The target is a DUF5655 domain-containing protein from Oscillospiraceae.

Target sequence: MTKSLESLRLAEAFFAERPELLSTVRAFLTEAWERWPETEVVTQKSQVTLRGPRPFCALSTHIRFPRMPGPCYVTLSLFLPRSLPDLRGGMAVEPYPGRWANHLPLFHPADLDTQLWGWVAEAQAFRNIKT

Starting nanobody, numbered sequentially along the chain: QLQLVESGGGLVQAGGSLRLSCTASGSPSQMGWFRQGPGKEREFVAVIIIRSGITYYVDSVKGRFTISRDNAKNTLYLQMNSLKSEDTAVYYCAARGRGPNGGGYWGKGTRVTVSS

Computed backbone of the complex, before any changes:
């Protein structure tokens, strides 16, 4: 395990103006590292990206869903070759043919259930096995 | 470097069962199964994280397929029960090498045909 305390602190700082989201962000990052200890967490201008070595998901506050007023959630983006059938009120976009970004809201650590981790694992596997 | 050798594919009637096997040379950090049906993109089926033994499945196979591994034989299995015509595909064993520079590897695939 080579991840640094600095990468975690930078990711938390990205969300510092939304302290109500920090418990969910910490839970997500911690549980992702438990599953894939070699995951790199990179804080970028508009998102916190998980790579292992390729990006497979990201956390942000910028992406909004029209039927969910307010910024009371962190958005998880899952990079897959398909749209997911039920994004819990989120949305799927296909910026390039065969490349989907599946965006869904995370309100609380309890949202990090078996179904969600199955989706994250699919994205991780898809992005990080060469074709 | 990892080499993957699959076996166990064949023709089976709907409702039947098959078990796929994949033997890996080396020490992968995770192993899994993907499949490609006629005229479709390759899709994720299941993965096991070697260190923890945790497994994940695509929703369409949950409750019917079981991924498992025999650590002593370095062999991955996919037990497929209650097979449907939609499960017809070439099934590929996949693995990821250890470390941040570990590569991804695919087997040659094994064909499963489910007749109605």
């Amino acid at each position: 395990m080579t991840k640094s305390l600095e990468s975690l602190r930078l990711a938390e700082a990205f969300f510092a103006e939304r302290p109500e989201l920090l418990s969910t962000v910490r839970a997500f990052l911690t549980e992702a590292w438990e599953r894939w200890p070699e995951t790199e967490v990179v804080t970028q201008k508009s998102q916190v990206t998980l790579r292992g070595p390729r990006p497979f998901c990201a956390l942000s506050t910028h992406i909004r869903f029209p039927r969910m007023p307010g910024p009371c959630y962190v958005t998880l983006s899952l990079f897959l070759p398909r749209s997911l059938p039920d994004l819990r009120g989120g949305m799927a976009v296909e910026p390039y043919p065969g490349r989907w970004a599946n965006h869904l809201p995370l309100f609380h650590p309890a949202d990090l259930d078996t179904q969600l981790w199955g989706w994250v694992a699919e994205a991780q596997a898809f992005r990080n096995i060469k074709t | 470097q990892l080499q993957l050798v699959e076996s166990g594919g064949g023709l089976v009637q709907a409702g039947g069962s098959l078990r796929l096997s994949c033997t890996a040379s080396g020490s992968p950090s995770q192993m899994g199964w993907f499949r490609q049906g006629p005229g479709k993109e390759r899709e994720f089926v299941a993965v096991i994280i070697i260190r923890s033994g945790i497994t994940y499945y695509v929703d369409s196979v949950k409750g019917r397929f079981t991924i498992s591994r025999d650590n002593a034989k370095n062999t991955l299995y996919l037990q497929m029960n209650s097979l449907k015509s939609e499960d017809t595909a070439v099934y590929y064993c996949a693995a990821r090498g250890r470390g941040p520079n570990g590569g991804g590897y695919w087997g040659k695939g094994t064909r499963v045909t489910v007749s109605s």

Every structure and outcome here is a computed prediction, and none has been measured in an experiment.

Q: What does R51→M, in the binder's CDR2 loop, do to the starting design?

A: Predicted affinity is lower. The arginine hydrogen-bonds to the backbone of target E34, while the mutant cannot be placed on the target with confidence. Methionine is also long, but its side chain has no hydrogen-bond donor, so arginine's polar tip may be what is missed. The starting design remains the incumbent, the best so far and the base for the next swap.

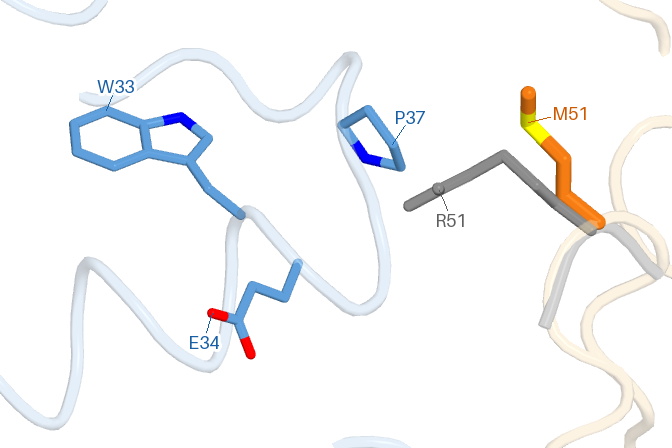
R51→M near target W33, E34 and P37, with the old side chain gray, the new one orange and target residues blue. Each close-up shows one of several predicted models, with close polar atoms joined by dashes; only those that persist from model to model count as bonds in the text.

Q: How does R51→Y fare at the same position?

A: It also gives lower predicted affinity. Again no reliable pose emerges, so nothing can be seen to replace the bond to target E34. Tyrosine can donate a hydrogen bond, which suggests that a donor alone is not enough and that arginine's charge or flexible reach matters. Binder R51 stays.

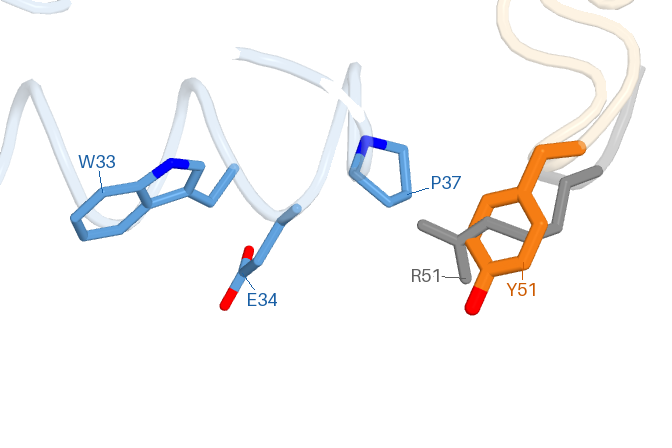
R51→Y beside target W33, E34 and P37.

Q: What happens with I49→L, also in CDR2?

A: Predicted affinity is far higher, and this mutant becomes the incumbent. Both side chains rest against target R35 and W36, so the contacts alone do not explain the gain. Leucine branches one carbon farther from the backbone than isoleucine and may fit that surface more comfortably. Shape can matter even when size and chemistry hardly change.

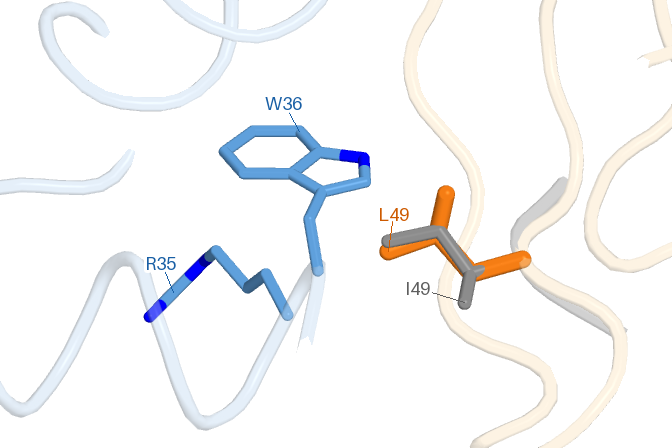
I49→L with target R35 and W36.

Q: With L49 in place, what comes of Y56→R, just past CDR2?

A: The mutant has far lower predicted affinity and is dropped. Tyrosine hydrogen-bonds to target R35 and lies against W117, G118 and A121 on a target helix, whereas the arginine version finds no convincing pose. Arginine probably covers this largely nonpolar patch poorly, and it would bring a positive charge close to target R35.

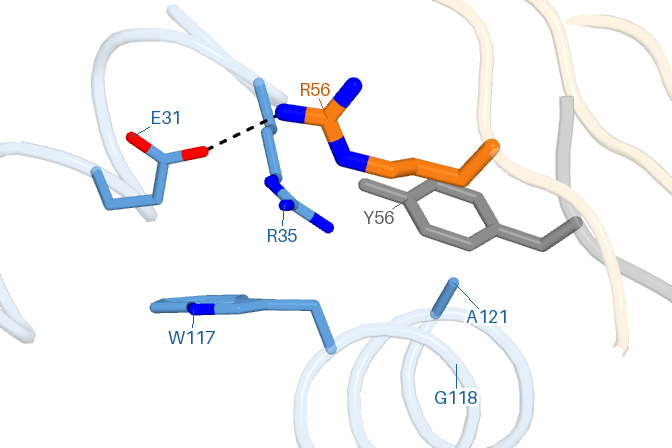
Y56→R among target E31, R35, W117, G118 and A121.

Q: How does the binder respond to G99→Y in its CDR3 loop?

A: Predicted affinity is about the same. The glycine's backbone hydrogen bond to target E38 gives way to tyrosine packing against that residue, and the backbone of binder G104 gains a hydrogen bond to target T131. The loop appears to trade one hold for another of similar worth. The incumbent keeps G99.

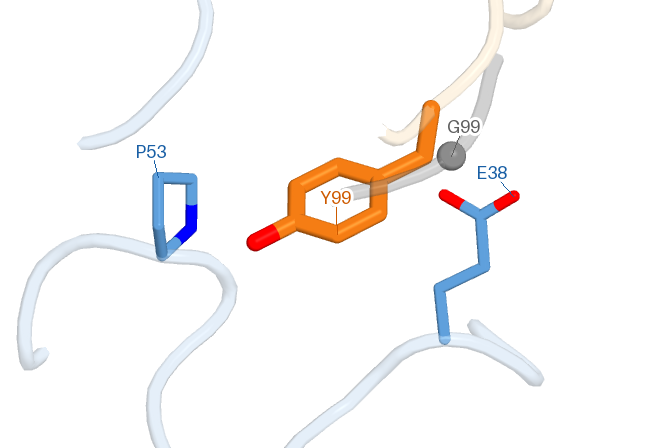
G99→Y near target E38 and P53.

Q: Back in CDR2, what does I54→R do?

A: It gives higher predicted affinity, so R54 joins L49 in the incumbent. Isoleucine has no lasting contact with the target. Arginine forms a salt bridge with target E34 and leans against target R35, despite their like charges. It is tempting to credit the bridge, but the swap also replaces a hydrophobic side chain with a polar one beside a charged surface, and that alone could be the benefit.

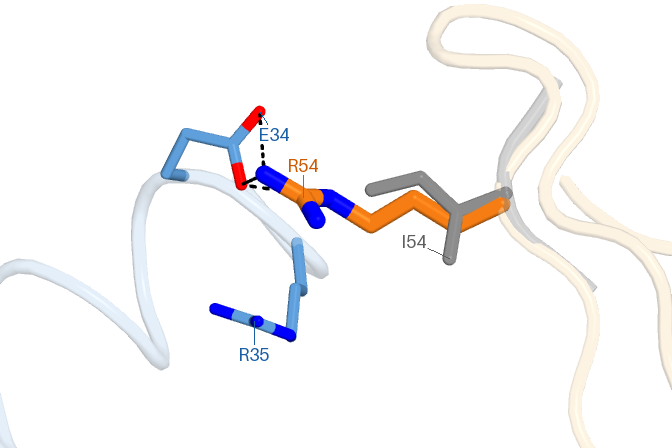
I54→R with target E34 and R35.

Q: What is the effect of R98→Y in CDR3?

A: Predicted affinity comes out lower, and R98 is kept. Both side chains only graze target E38, and binder R96 even gains packing against target I129, so the contacts do not account for the loss. One possibility is that a positive charge helps near the acidic target E38 without needing a close pairing.

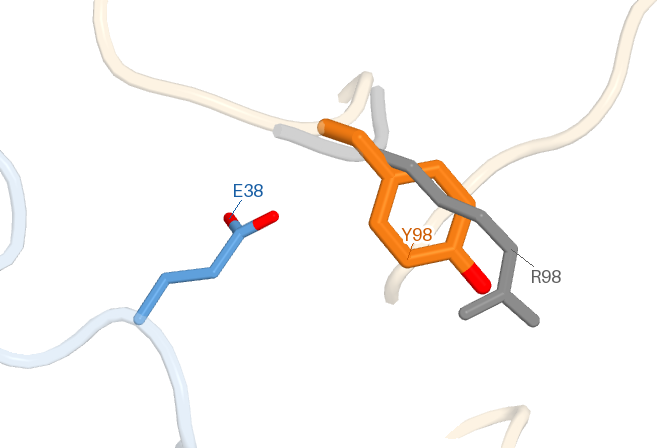
R98→Y beside target E38.

Q: What if binder position 49 takes an aromatic side chain, L49→W?

A: Predicted affinity is far lower. Leucine sits against target R35 and W36, but the tryptophan mutant has no dependable pose. Its double ring is probably too bulky for the space. Isoleucine, leucine and tryptophan are all hydrophobic, so their different results point to a site that selects by shape and size. L49 stays.

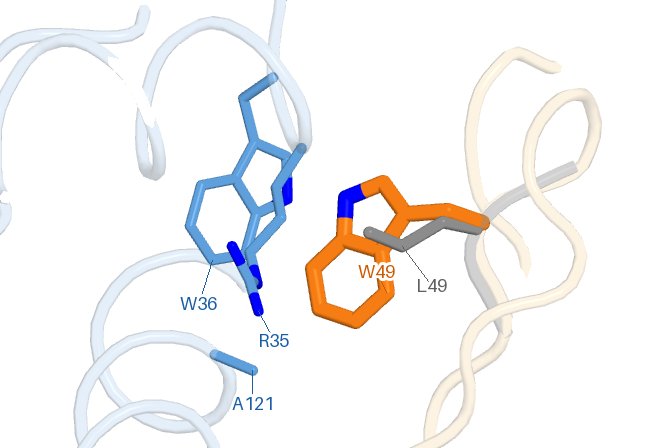
L49→W laid onto the earlier design's pose, with target R35, W36 and A121.

Q: How does Y56→H, one ring for another, compare with the incumbent?

A: Its predicted affinity is far lower, so Y56 stays. Histidine keeps the hydrogen bond to target R35 and the packing against target W117 and A121, losing only the contact with target G118. That is a small visible change for so large a drop. The smaller, more polar ring may cover the helix less well, even where it touches the same residues.

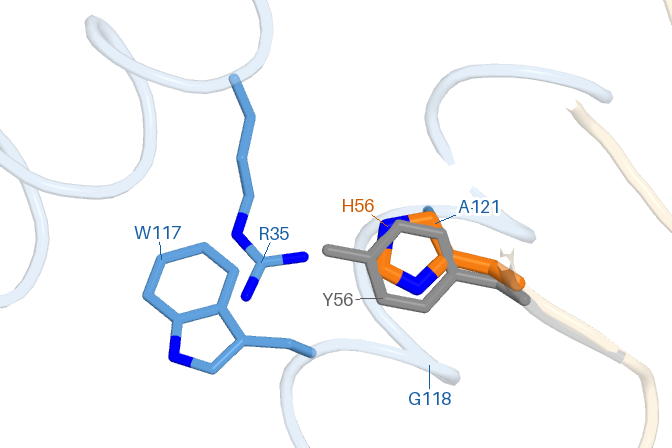
Y56→H with target R35, W117, G118 and A121.

Q: What follows from reversing a binder charge with R54→D?

A: Predicted affinity is essentially unchanged. The salt bridge to target E34 disappears, along with the packing and the like-charge encounter at target R35, and aspartate makes no stable contact of its own. Elsewhere, binder F34 gains packing against target I129. The bridge therefore looks dispensable, and the earlier gain may owe more to removing isoleucine. The incumbent keeps R54.

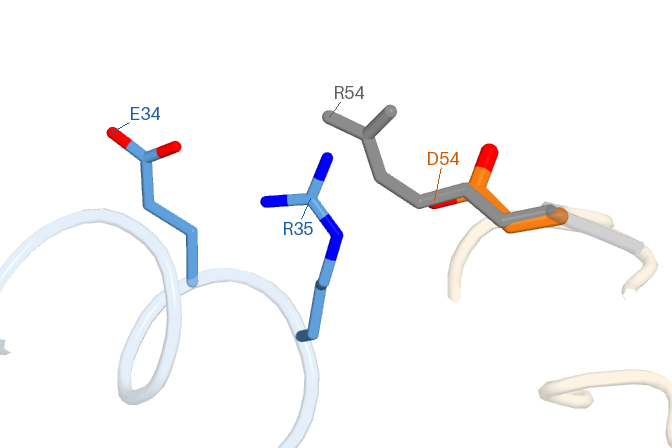
R54→D near target E34 and R35.

Q: What do two swaps flanking CDR2, V47→M + Y56→F, do together?

A: They leave predicted affinity far lower, and neither is kept. In the incumbent, valine only brushes target A121 and I129, while tyrosine bonds to target R35 and covers the neighboring helix. The mutant cannot be placed reliably. Phenylalanine lacks tyrosine's hydroxyl, and the longer methionine may crowd the interface, but neither swap is tried alone, so the blame cannot be divided.

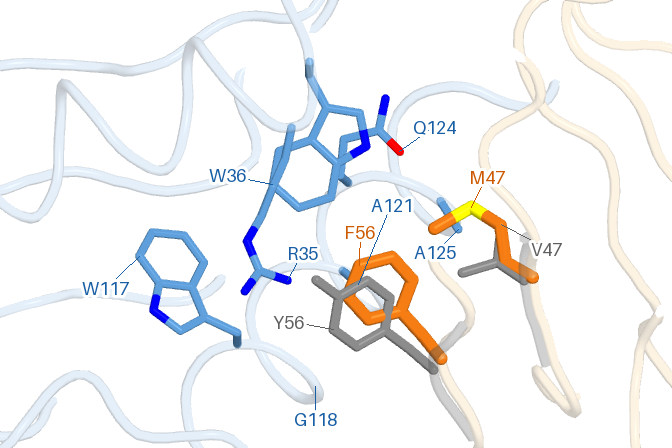
V47→M + Y56→F with target R35, W36, W117, G118, A121, Q124 and A125.

Q: How does A94→P, at the base of CDR3, turn out?

A: The result is lower predicted affinity. Proline packs against target I129, which alanine touches only lightly, and binder W106 gains packing against target T131. However, the backbone hydrogen bond from binder G99 to target E38 is lost. Proline restricts the backbone and removes an amide hydrogen, so it may shift the loop at a cost that outweighs the added packing. A94 stays.

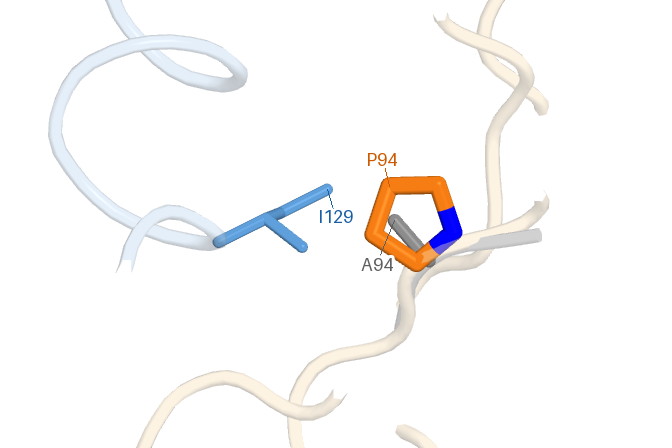
A94→P beside target I129.

Q: What about a neutral side chain at binder position 54, R54→Q?

A: Predicted affinity holds about level. Glutamine gives up the salt bridge to target E34 and just skims target R35, while binder F34 again picks up packing against target I129. Positive, negative and neutral polar residues now perform alike, which suggests that polarity matters more here than charge. R54 remains in the incumbent.

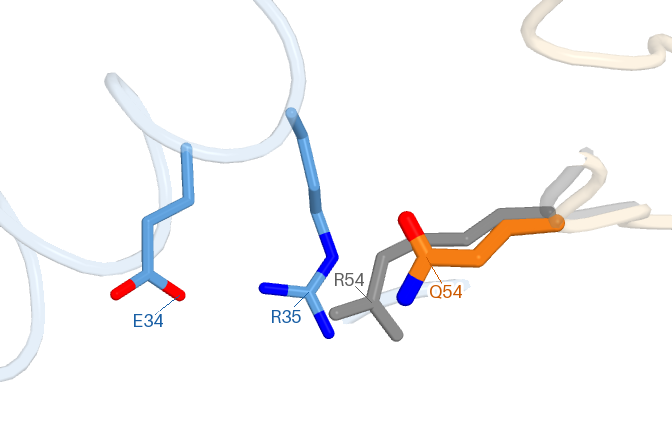
R54→Q with target E34 and R35.

Q: What happens when CDR2 and CDR3 change together, with R51→G + G99→E?

A: Predicted affinity is far lower, and the pair is discarded. In this incumbent, binder R51 only grazes target P37, and the backbone of binder G99 bonds to target E38. Neither replacement keeps a steady contact, although binder F34 gains packing against target I129. Glycine may loosen CDR2, and glutamate may be repelled by target E38. Either or both could be responsible.

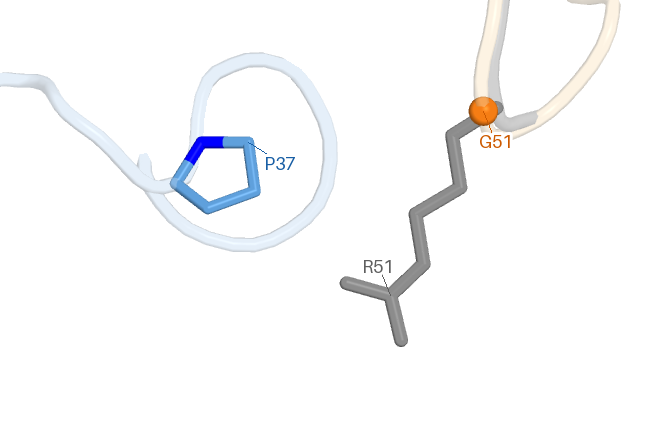
R51→G near target P37.

Q: How does Q30→K + R54→W, spanning CDR1 and CDR2, fare?

A: This pair has far lower predicted affinity and is not adopted. Binder Q30 hydrogen-bonds to target W36 and Q124 and rests against target I129, while binder R54 pairs with target E34. The mutant yields no trustworthy pose. Lysine cannot both donate and accept hydrogen bonds as glutamine's amide does, and tryptophan returns a hydrophobic group to position 54, so both swaps are plausible causes.

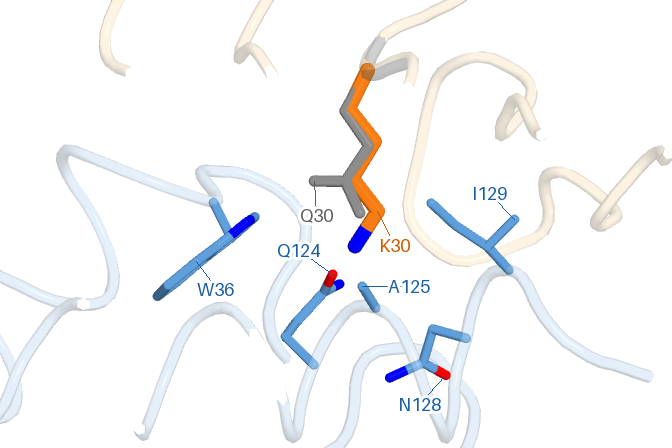
Q30→K laid onto the earlier design's pose, with target W36, Q124, A125, N128 and I129.

Q: What does the single swap Q30→S do?

A: Predicted affinity is far lower here too. With serine in place of the glutamine that reaches target W36, Q124 and I129, the binder has no well-defined pose. Serine is polar but probably too short to span those partners. Because this swap comes alone, it shows that the prediction depends on position 30 itself. Q30 stays.

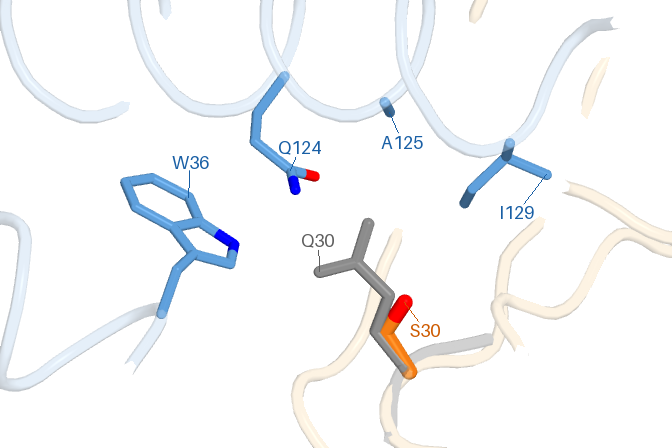
Q30→S laid onto the earlier design's pose, with target W36, Q124, A125 and I129.

Q: What comes of N101→R + G103→K, both in CDR3?

A: Predicted affinity is higher, and both swaps enter the incumbent. Neither original residue holds a steady contact. The new arginine forms a salt bridge with target E40, though it also nears the like charge of the target's own R51, and the lysine lightly touches target T131. Binder P100 gains packing against target E40, while binder Y56 loses its contact with target G118. Extending the interface to target E40 is a plausible reason for the gain, but the credit belongs to the pair.

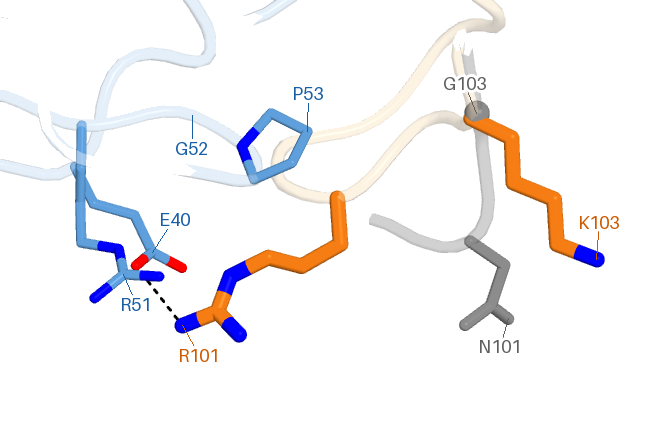
N101→R + G103→K, with the old binder laid onto the new pose, near target E40, R51, G52 and P53.

The best design overall carries I49→L + I54→R + N101→R + G103→K. Its predicted affinity is far higher than that of the starting nanobody, and its interface is modelled with confidence.

Final sequence: QLQLVESGGGLVQAGGSLRLSCTASGSPSQMGWFRQGPGKEREFVAVILIRSGRTYYVDSVKGRFTISRDNAKNTLYLQMNSLKSEDTAVYYCAARGRGPRGKGYWGKGTRVTVSS

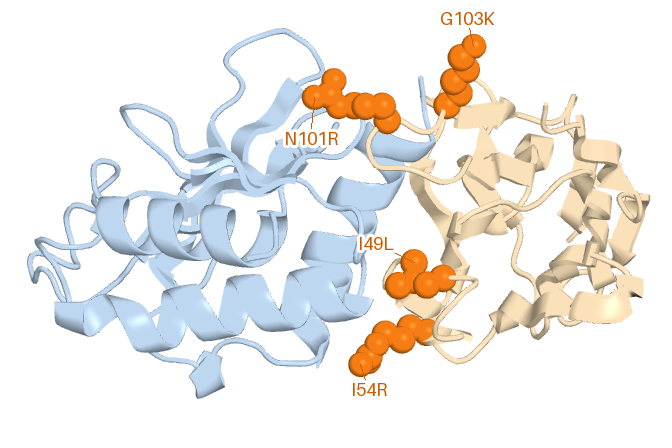
The final complex, with the target pale blue, the binder pale orange and the side chains that differ from the start as orange spheres.

Against this target, the predictions favor a binder built around three closely fitted side chains. Position 30 suits glutamine, whose amide reaches target Q124. Position 49 suits leucine, which lies against target R35 and W36. Position 56 suits tyrosine, which combines a hydrogen bond to target R35 with packing against target W117 and A121. Binder F34 and F44 add aromatic packing around target E122, A125, F126 and I129, binder R96 meets target P53 and N128, and binder W106 meets target K130, though no swap tests these four.

Around that core, the predictions favor a polar residue of any charge at binder position 54, arginine retained at 51 and 98, and the basic pair R101 and K103 in CDR3, a loop that faces the acidic target E38 and E40. They disfavor isoleucine or bulky tryptophan at binder position 49, a short serine at 30, arginine or histidine at 56, and proline at 94. Glutamate at 99, lysine at 30, tryptophan at 54, glycine at 51, methionine at 47 and phenylalanine at 56 also call for caution, although each appears only within a pair that lowers predicted affinity.